User: The target is MreB from Halopseudomonas, an actin-like protein that helps give bacteria their rod shape.

Target sequence: MLKSFFEEKLYVRVGVNQFEIDNLSTGKSTIVTAADPFTTRRLLVGEFSSAESQLRDGIRRAQKPGLFRRSPAVVIHPLDMIEDGLCQVESRLFMELAAGAGAHRFVLWTGSRLSPRQALEKLDQV

Starting minibinder: NEFKINGNMTIATFEENRGLSKDFLMGAAQELIAAAESGELSRDSERFKRVRDFLLEQLEEKYPGDEEAVAFVADFKRRYQ

Here is the predicted structure of the unmutated complex.
Amino acid sequence: MLKSFFEEKLYVRVGVNQFEIDNLSTGKSTIVTAADPFTTRRLLVGEFSSAESQLRDGIRRAQKPGLFRRSPAVVIHPLDMIEDGLCQVESRLFMELAAGAGAHRFVLWTGSRLSPRQALEKLDQV
Amino acid sequence: NEFKINGNMTIATFEENRGLSKDFLMGAAQELIAAAESGELSRDSERFKRVRDFLLEQLEEKYPGDEEAVAFVADFKRRYQ
Repeated sequence: MLKSFFEEKLYVRVGVNQFEIDNLSTGKSTIVTAADPFTTRRLLVGEFSSAESQLRDGIRRAQKPGLFRRSPAVVIHPLDMIEDGLCQVESRLFMELAAGAGAHRFVLWTGSRLSPRQALEKLDQV
Repeated sequence: NEFKINGNMTIATFEENRGLSKDFLMGAAQELIAAAESGELSRDSERFKRVRDFLLEQLEEKYPGDEEAVAFVADFKRRYQ
């Protein structure tokens, strides 16, 4: 087995100073309400280091407890400040956020909210 | 809308505070400029202005003593702010 024995799959929705994290492998839901606000007037994740640190902590709480560290697969889905679509720089910021928070594989989604099955399907296409 | 990227990372000791690197920020700023010059994103749009200001603020905050970053910011402001 490689270092990733069981890849957990997470669906992360990004709101104003909030992450909603669904563990698609276990059905557990975790909500992070940012103690250090990360949303600014410029960007949903304008305080990037704050967003990254708190998402990382949230992902660790959302994953199954265990002895082995597992880098999850993540759908990251901004729900705010996406009117008229994201520019490429913003898209890269969300992907950097997912990577920095511990994901080894990630999909940026900007469409309608996904069902758990749809989120799994997005990750299986990566 | 949807797109995907295969996240390729060099295996290294996991670090909790990874942040945005100087190279990422400078490259992103150049990418934003290219989008404006090609017409993909208007220089007058609120989105261009917010992303521009974010990138400049990040560089100034995180790399204030870095000669390359300081020169980059000064040139960028002269041309696009």

Where does the binder sit?

Model: Its two helices lie against the target helix carrying Val89, Glu90 and Leu93, and reach the target loops around Arg42 and Gly85. All structures and binding effects here come from computation, not measurement.

User: Binder Arg50 rests against target Arg42 and hydrogen-bonds to its backbone. What's the effect of p.Arg50Tyr on binding?

Model: Negative, and strongly so in the prediction. No reliable bound arrangement emerges, so the tyrosine's contacts are unknown. A rigid ring may suit this loop less well than flexible arginine.

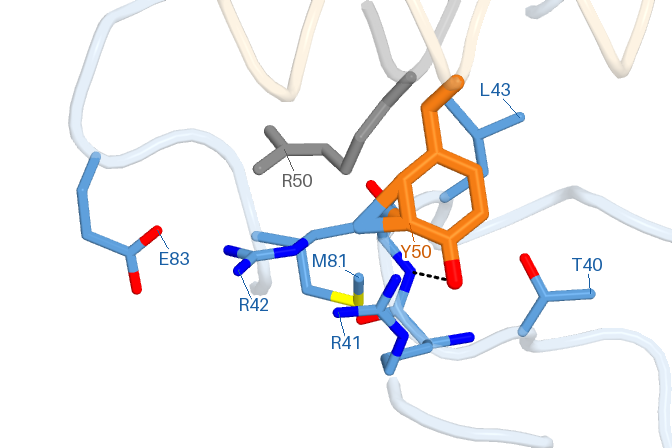
The p.Arg50Tyr site near target Arg41, Arg42 and Leu43, with the old side chain gray, the new one orange and target residues blue. Only one of the repeated predictions is pictured each time, with dashes for its possible hydrogen bonds; a bond that most other predictions lack is treated as absent in the text.

User: Binder Lys4 grazes target Gln125, and Val51 sits against target Cys87, Val89 and Glu90. Does p.Lys4Glu with p.Val51Ile hurt binding?

Model: Yes, it badly hurts predicted binding. Glu4 has no lasting contact, Ile51 loses Cys87, and the binder shifts, separating its Glu57 from target Arg42. The extra methylene may crowd a snug site, but neither mutation is isolated.

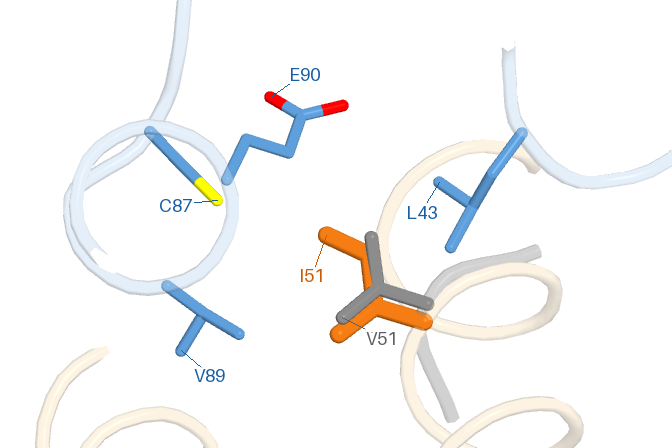
The p.Val51Ile site with target Leu43, Cys87, Val89 and Glu90.

User: Binder Arg47 hydrogen-bonds to the target backbone at Glu83 and Gly85 and forms a salt bridge with Glu90. How does p.Arg47Leu change affinity?

Model: It probably lowers it sharply, as modelled, and the binder cannot be placed with confidence. Leucine's side chain offers neither hydrogen bonds nor charge, which likely leaves this polar site unsatisfied.

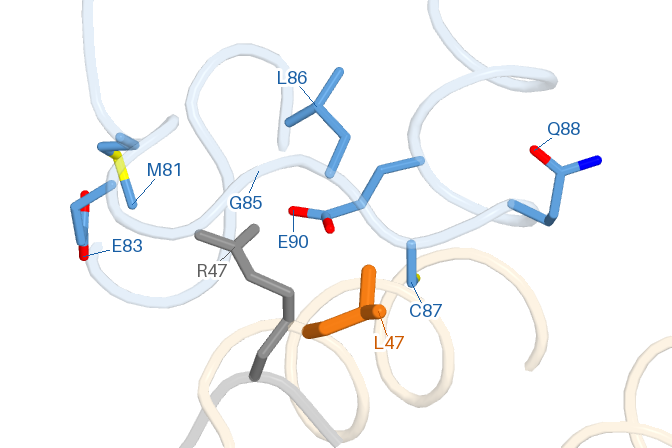
The p.Arg47Leu variant overlaid on the earlier pose, with target Glu83, Gly85 and Glu90.

User: Binder Ala28 touches target Val89. Real talk, is p.Ala28Lys bad news for binding?

Model: Yes, predicted binding suffers greatly. Lys28 still touches Val89, but the binder moves, and its Leu20 and Phe24 both lose target Leu93. A long, charged side chain probably disrupts the close fit between helices.

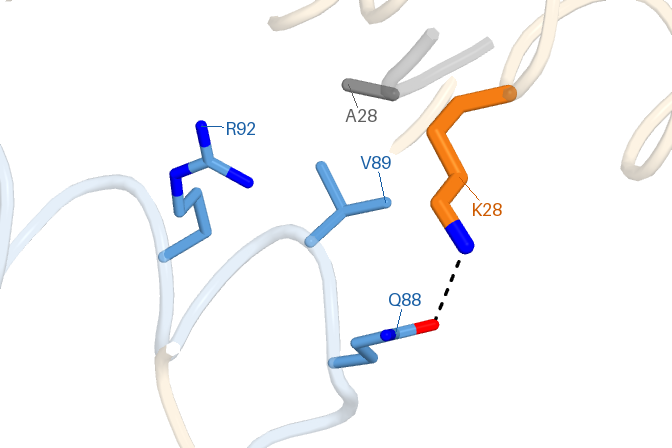
The p.Ala28Lys site with target Gln88, Val89 and Arg92.

User: Met9, in a binder loop, has no stable target contact. What's the effect of p.Met9Phe?

Model: Positive, by prediction, and this design becomes the running best. The binder repositions, but Phe9 shows no consistent contact in this comparison, so the contacts leave the gain unexplained.

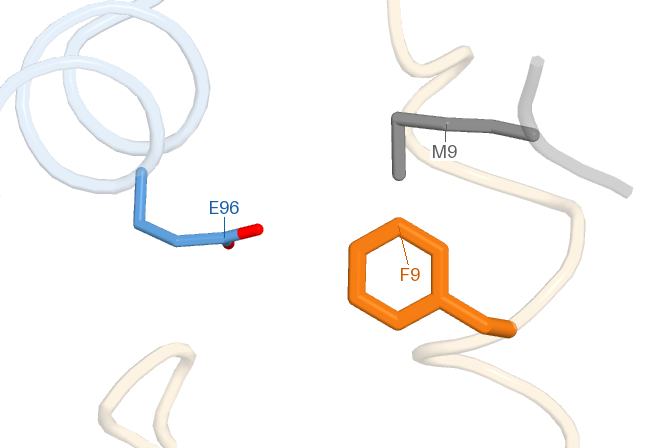
The p.Met9Phe site with target Glu96, the old binder overlaid on the new pose.

User: Binder Ala35 has no regular partner, while Phe54 lies against target Leu43, Gly46 and Leu93. Does p.Ala35Asp with p.Phe54Trp hurt binding?

Model: No, it helps predicted binding, and both join Phe9 in the running best. Asp35 hydrogen-bonds to target Gln88. Trp54 keeps the old contacts, adds target Arg42 and hydrogen-bonds to the Gly46 backbone, which phenylalanine's ring cannot do. Either mutation, or both, could supply the gain.

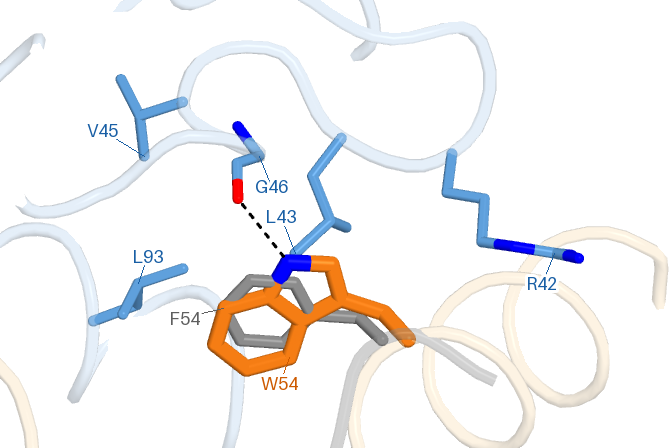
The p.Phe54Trp site with target Arg42, Leu43, Gly46 and Leu93.

User: Glu61, on the binder's second helix, makes no lasting contact. How does p.Glu61Lys change affinity?

Model: It probably leaves it unchanged, according to the prediction, so the mutation is not kept. Lys61 forms a salt bridge with target Glu47, but water may compete well for both charges.

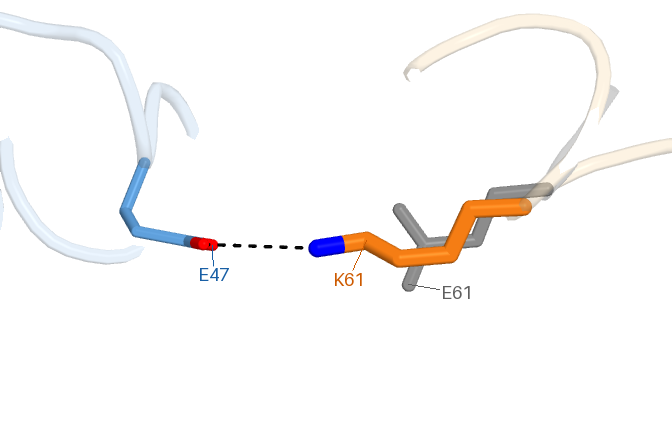
The p.Glu61Lys site with target Glu47.

User: In the binder's loops, Asn8 brushes target His104, and Leu20 meets target Phe48 and Leu93. Is p.Asn8Val with p.Leu20Phe bad news?

Model: No, the predicted news is neutral, and the running best stands. Val8 has no stable partner, while Phe20 keeps both contacts and adds target Glu96. Leucine may already cover this hydrophobic patch adequately.

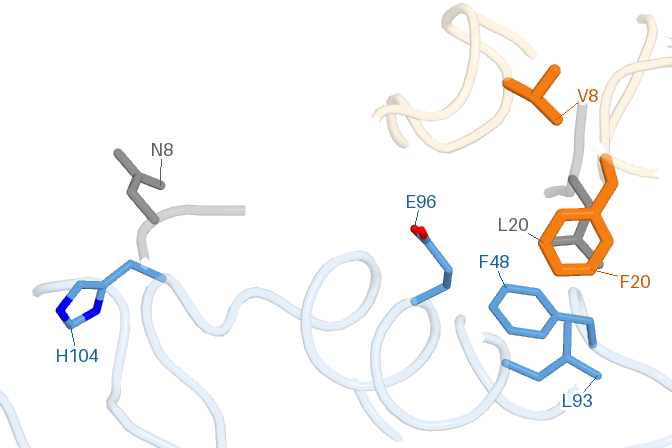
The p.Leu20Phe and p.Asn8Val sites with target Phe48, Leu93, Glu96 and His104.

User: Binder Arg47 now bonds to the target backbone at Met81, Glu83 and Gly85 and pairs with Glu90; binder Glu61 remains unengaged. What's the effect of p.Arg47Lys with p.Glu61Lys?

Model: Neutral, as computed, so neither is kept. Lys47 bonds to the target backbone at Ile82 and Gly85 and forms salt bridges with Glu83 and Glu90, while Lys61 only grazes target Glu47. Lysine seems able to take over arginine's polar role.

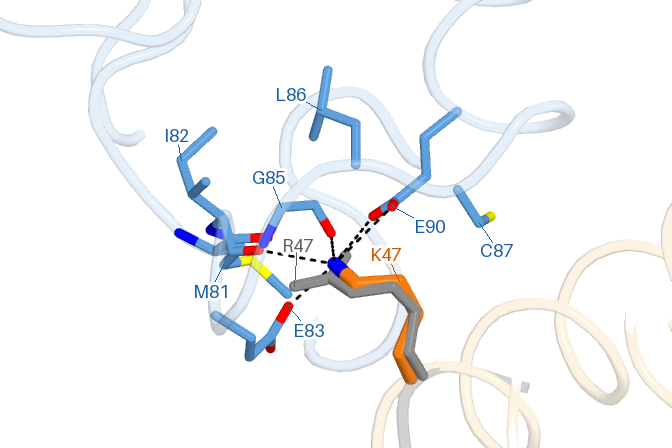
The p.Arg47Lys site with target Ile82, Glu83, Gly85 and Glu90.

User: Glu40, in a binder loop, just reaches target Gln88. Does p.Glu40Asp hurt binding?

Model: No, predicted binding is essentially unchanged, and the running best stays. The shorter Asp40 loses that contact, which probably contributes little.

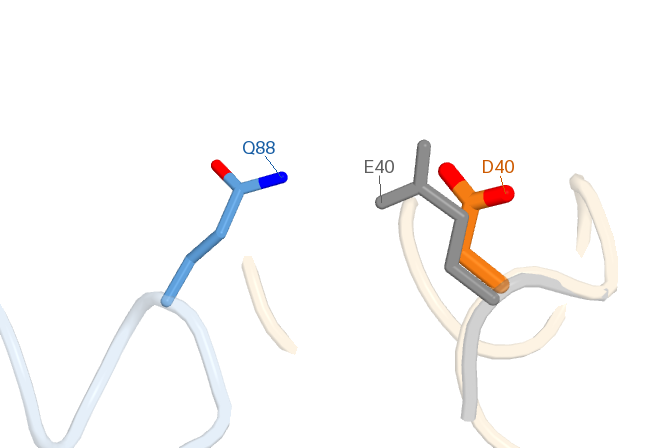
The p.Glu40Asp site with target Gln88.

User: Lys4, on the binder's strand, shares a backbone-to-backbone hydrogen bond with target Leu108. How does p.Lys4Arg change affinity?

Model: Expected affinity is probably unchanged, and Lys4 stays. Arg4 has no persistent contact, suggesting that this strand pairing is dispensable.

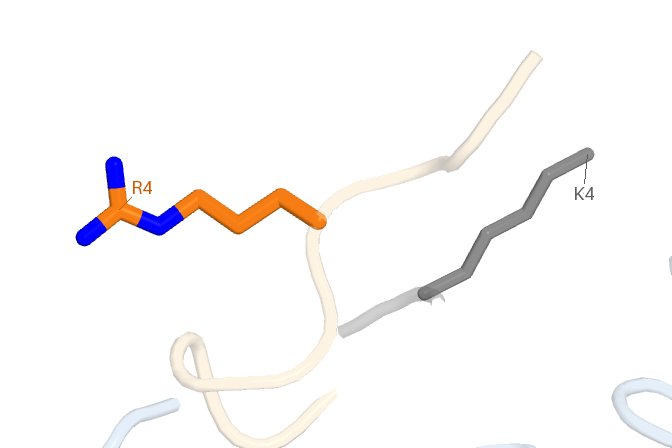
The p.Lys4Arg site, the old binder overlaid on the new pose, with no target residue close enough to draw.

User: Next along that strand, Ile5 touches target Gln125 and Val126. Is p.Ile5Leu bad news for binding?

Model: No, it's neutral in the prediction and is not carried forward. Leu5 touches target Met95 instead, perhaps trading one modest contact for another.

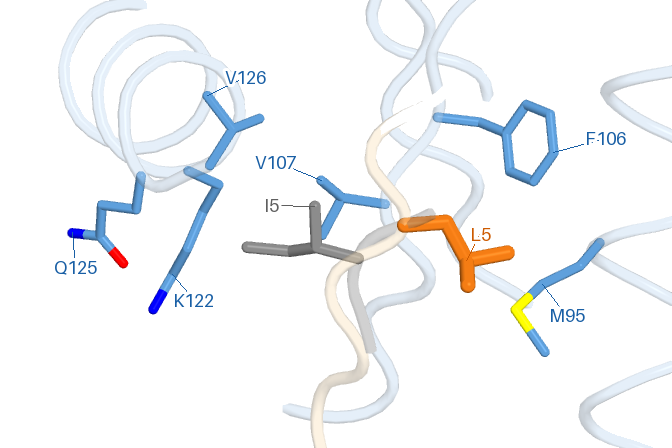
The p.Ile5Leu site with target Met95, Gln125 and Val126.

User: Binder Phe3 nestles against target Val107, Trp109 and Lys122. What's the effect of p.Phe3Glu?

Model: Neutral, as modelled, so the running best holds. Glu3 finds no regular partner, and binder Arg50 loses its bond to the target Arg42 backbone. The aromatic packing apparently matters less than it looks.

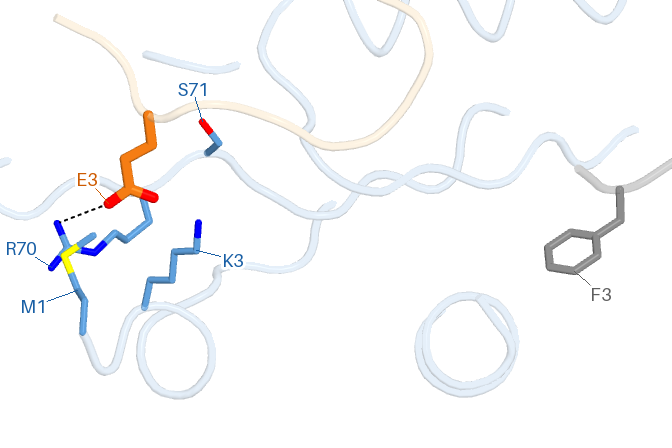
The p.Phe3Glu site with target Met1, Lys3, Arg70 and Ser71, the old binder overlaid on the new pose.

User: With binder Phe3 on that same patch and Arg50 bonded to the target Arg42 backbone, does p.Phe3Leu with p.Arg50Tyr hurt binding?

Model: Yes, it hurts predicted binding. Leu3 has no lasting contact. Tyr50 hydrogen-bonds to Arg42, but the binder shifts and its Arg47 loses the target backbone at Met81 and Glu83. Tyrosine is the likelier cause, given its earlier result alone, though this design doesn't separate the mutations.

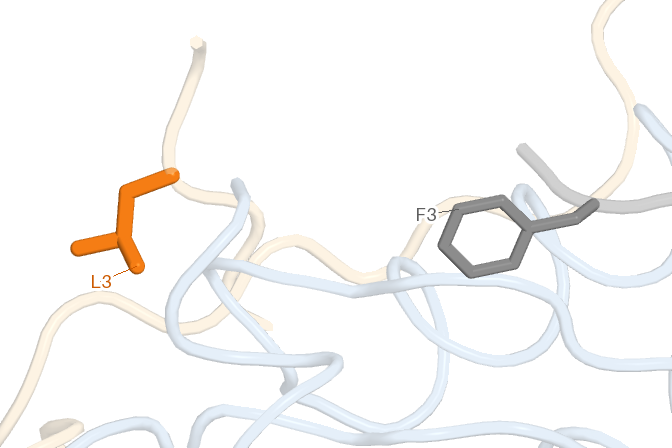
The p.Phe3Leu site, the old binder overlaid on the new pose, with no target residue close enough to draw.

User: In the running best, binder Phe9 now contacts target Ala99 and Phe106, and Val51 still meets target Cys87, Val89 and Glu90. How does p.Phe9Met with p.Val51Trp change affinity?

Model: It probably lowers it greatly, by prediction. Met9 only skims target Met95. Trp51 reaches target Leu43 and Leu93 and hydrogen-bonds to Glu90, but loses Cys87, and the displaced binder gives up contacts elsewhere. Both excess bulk and the reversal of an earlier gain could contribute.

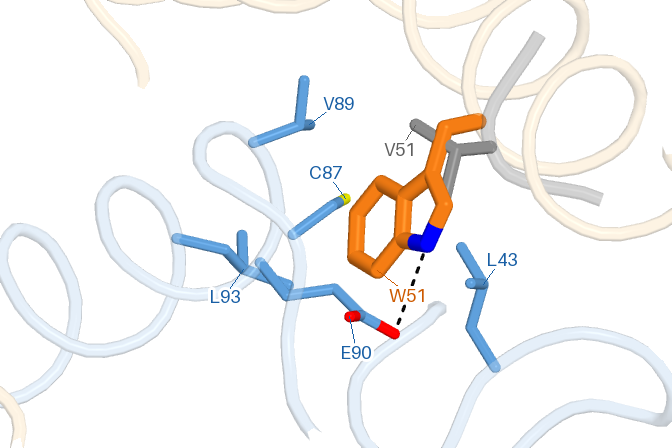
The p.Val51Trp site with target Leu43, Cys87, Val89, Glu90 and Leu93.

User: Binder Arg47 holds the target loop around Gly85 and pairs with Glu90. Real talk, is p.Arg47Gln bad news?

Model: No, the computed news is neutral, and Arg47 stays. Gln47 hydrogen-bonds to the Gly85 backbone and to Glu90, while binder Arg50 picks up a salt bridge with Glu90. Alongside lysine and leucine, this suggests that hydrogen bonding matters more here than charge itself.

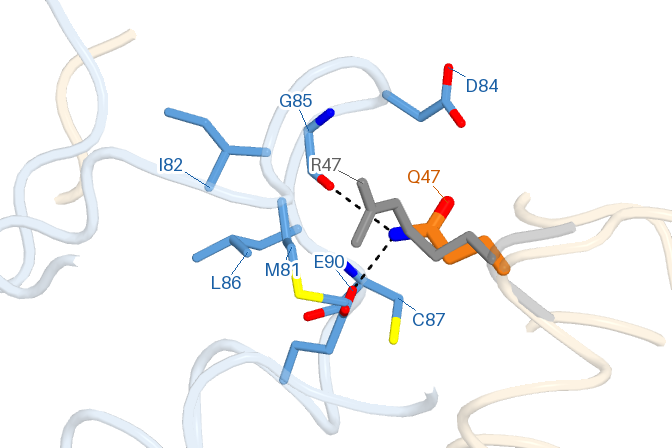
The p.Arg47Gln site with target Met81, Gly85 and Glu90.

User: Binder Thr13, in a loop, has no stable partner, and Arg47 has those same loop and Glu90 contacts. What's the effect of p.Thr13Lys with p.Arg47Lys?

Model: Neutral for predicted binding, so neither is adopted. The binder shifts, with Lys13 near the like charge of target Arg92. Lys47 forms salt bridges with target Glu83 and Glu90, which may make up for the missing backbone bonds.

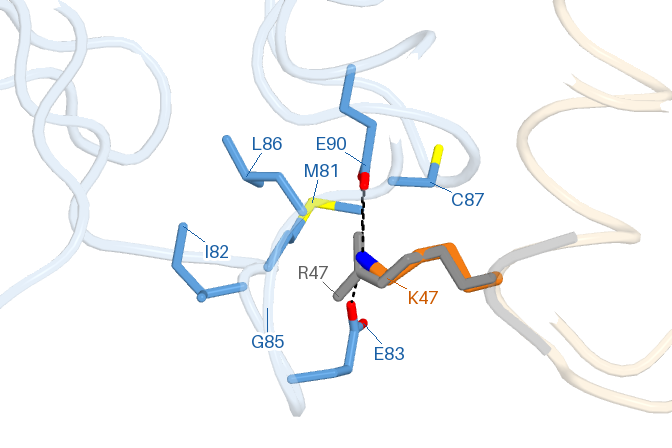
The p.Arg47Lys site with target Glu83, Cys87 and Glu90.

User: Binder Glu2 lightly brushes target Leu108, Trp109 and Thr110. Does p.Glu2Ile hurt binding?

Model: No, modelled binding is essentially unchanged, and the running best remains. The binder moves and Ile2 makes no consistent contact, which fits a loosely held chain end.

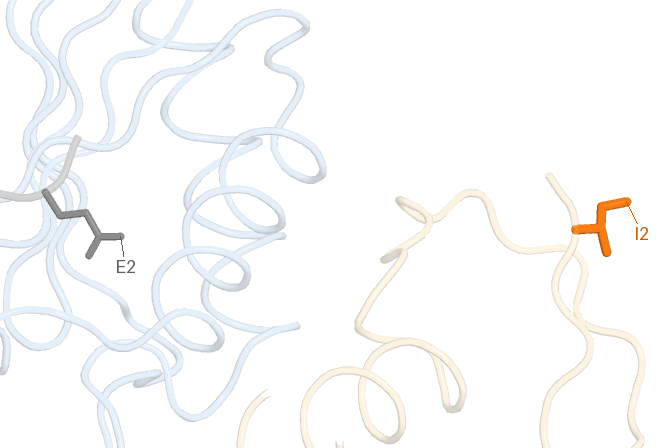
The p.Glu2Ile site, the old binder overlaid on the new pose, with no target residue close enough to draw.

User: Which design comes out best overall?

Model: The one carrying p.Met9Phe, p.Ala35Asp and p.Phe54Trp. It is predicted to bind better than the start, with a confidently modelled interface.

Final sequence: NEFKINGNFTIATFEENRGLSKDFLMGAAQELIADAESGELSRDSERFKRVRDWLLEQLEEKYPGDEEAVAFVADFKRRYQ

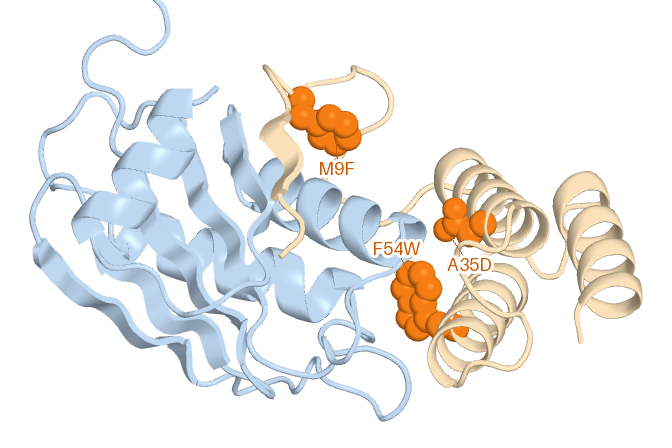
The whole final complex, target pale blue and binder pale orange, with side chains that differ from the start as orange spheres.

User: What does this target want from a binder?

Model: The predictions favor a close hydrophobic fit around target Val89 and Leu93. That means small side chains at binder positions 28 and 51, alanine and valine here, with Phe24 and either leucine or phenylalanine at 20 covering Leu93. They also favor Phe9, and Trp54 together with Asp35, a pair that adds hydrogen bonds to target Gly46 and Gln88.

Around that core, they favor a hydrogen-bond donor at binder position 47, whether arginine, lysine or glutamine, facing target Glu90 and the nearby loop, and arginine at 50 beside target Arg42. Binder Asp53 and Glu57 also pair with Arg42, and binder Glu31 with target Arg92, though no mutation tests these bridges.

The predictions argue against leucine at binder position 47, tyrosine at 50 and lysine at 28. Extra bulk at 51 also looks risky, although that evidence comes only from paired mutations. Contacts made by the binder's first few residues, or an added salt bridge at position 61, appear to count for little beside a well-seated pair of helices.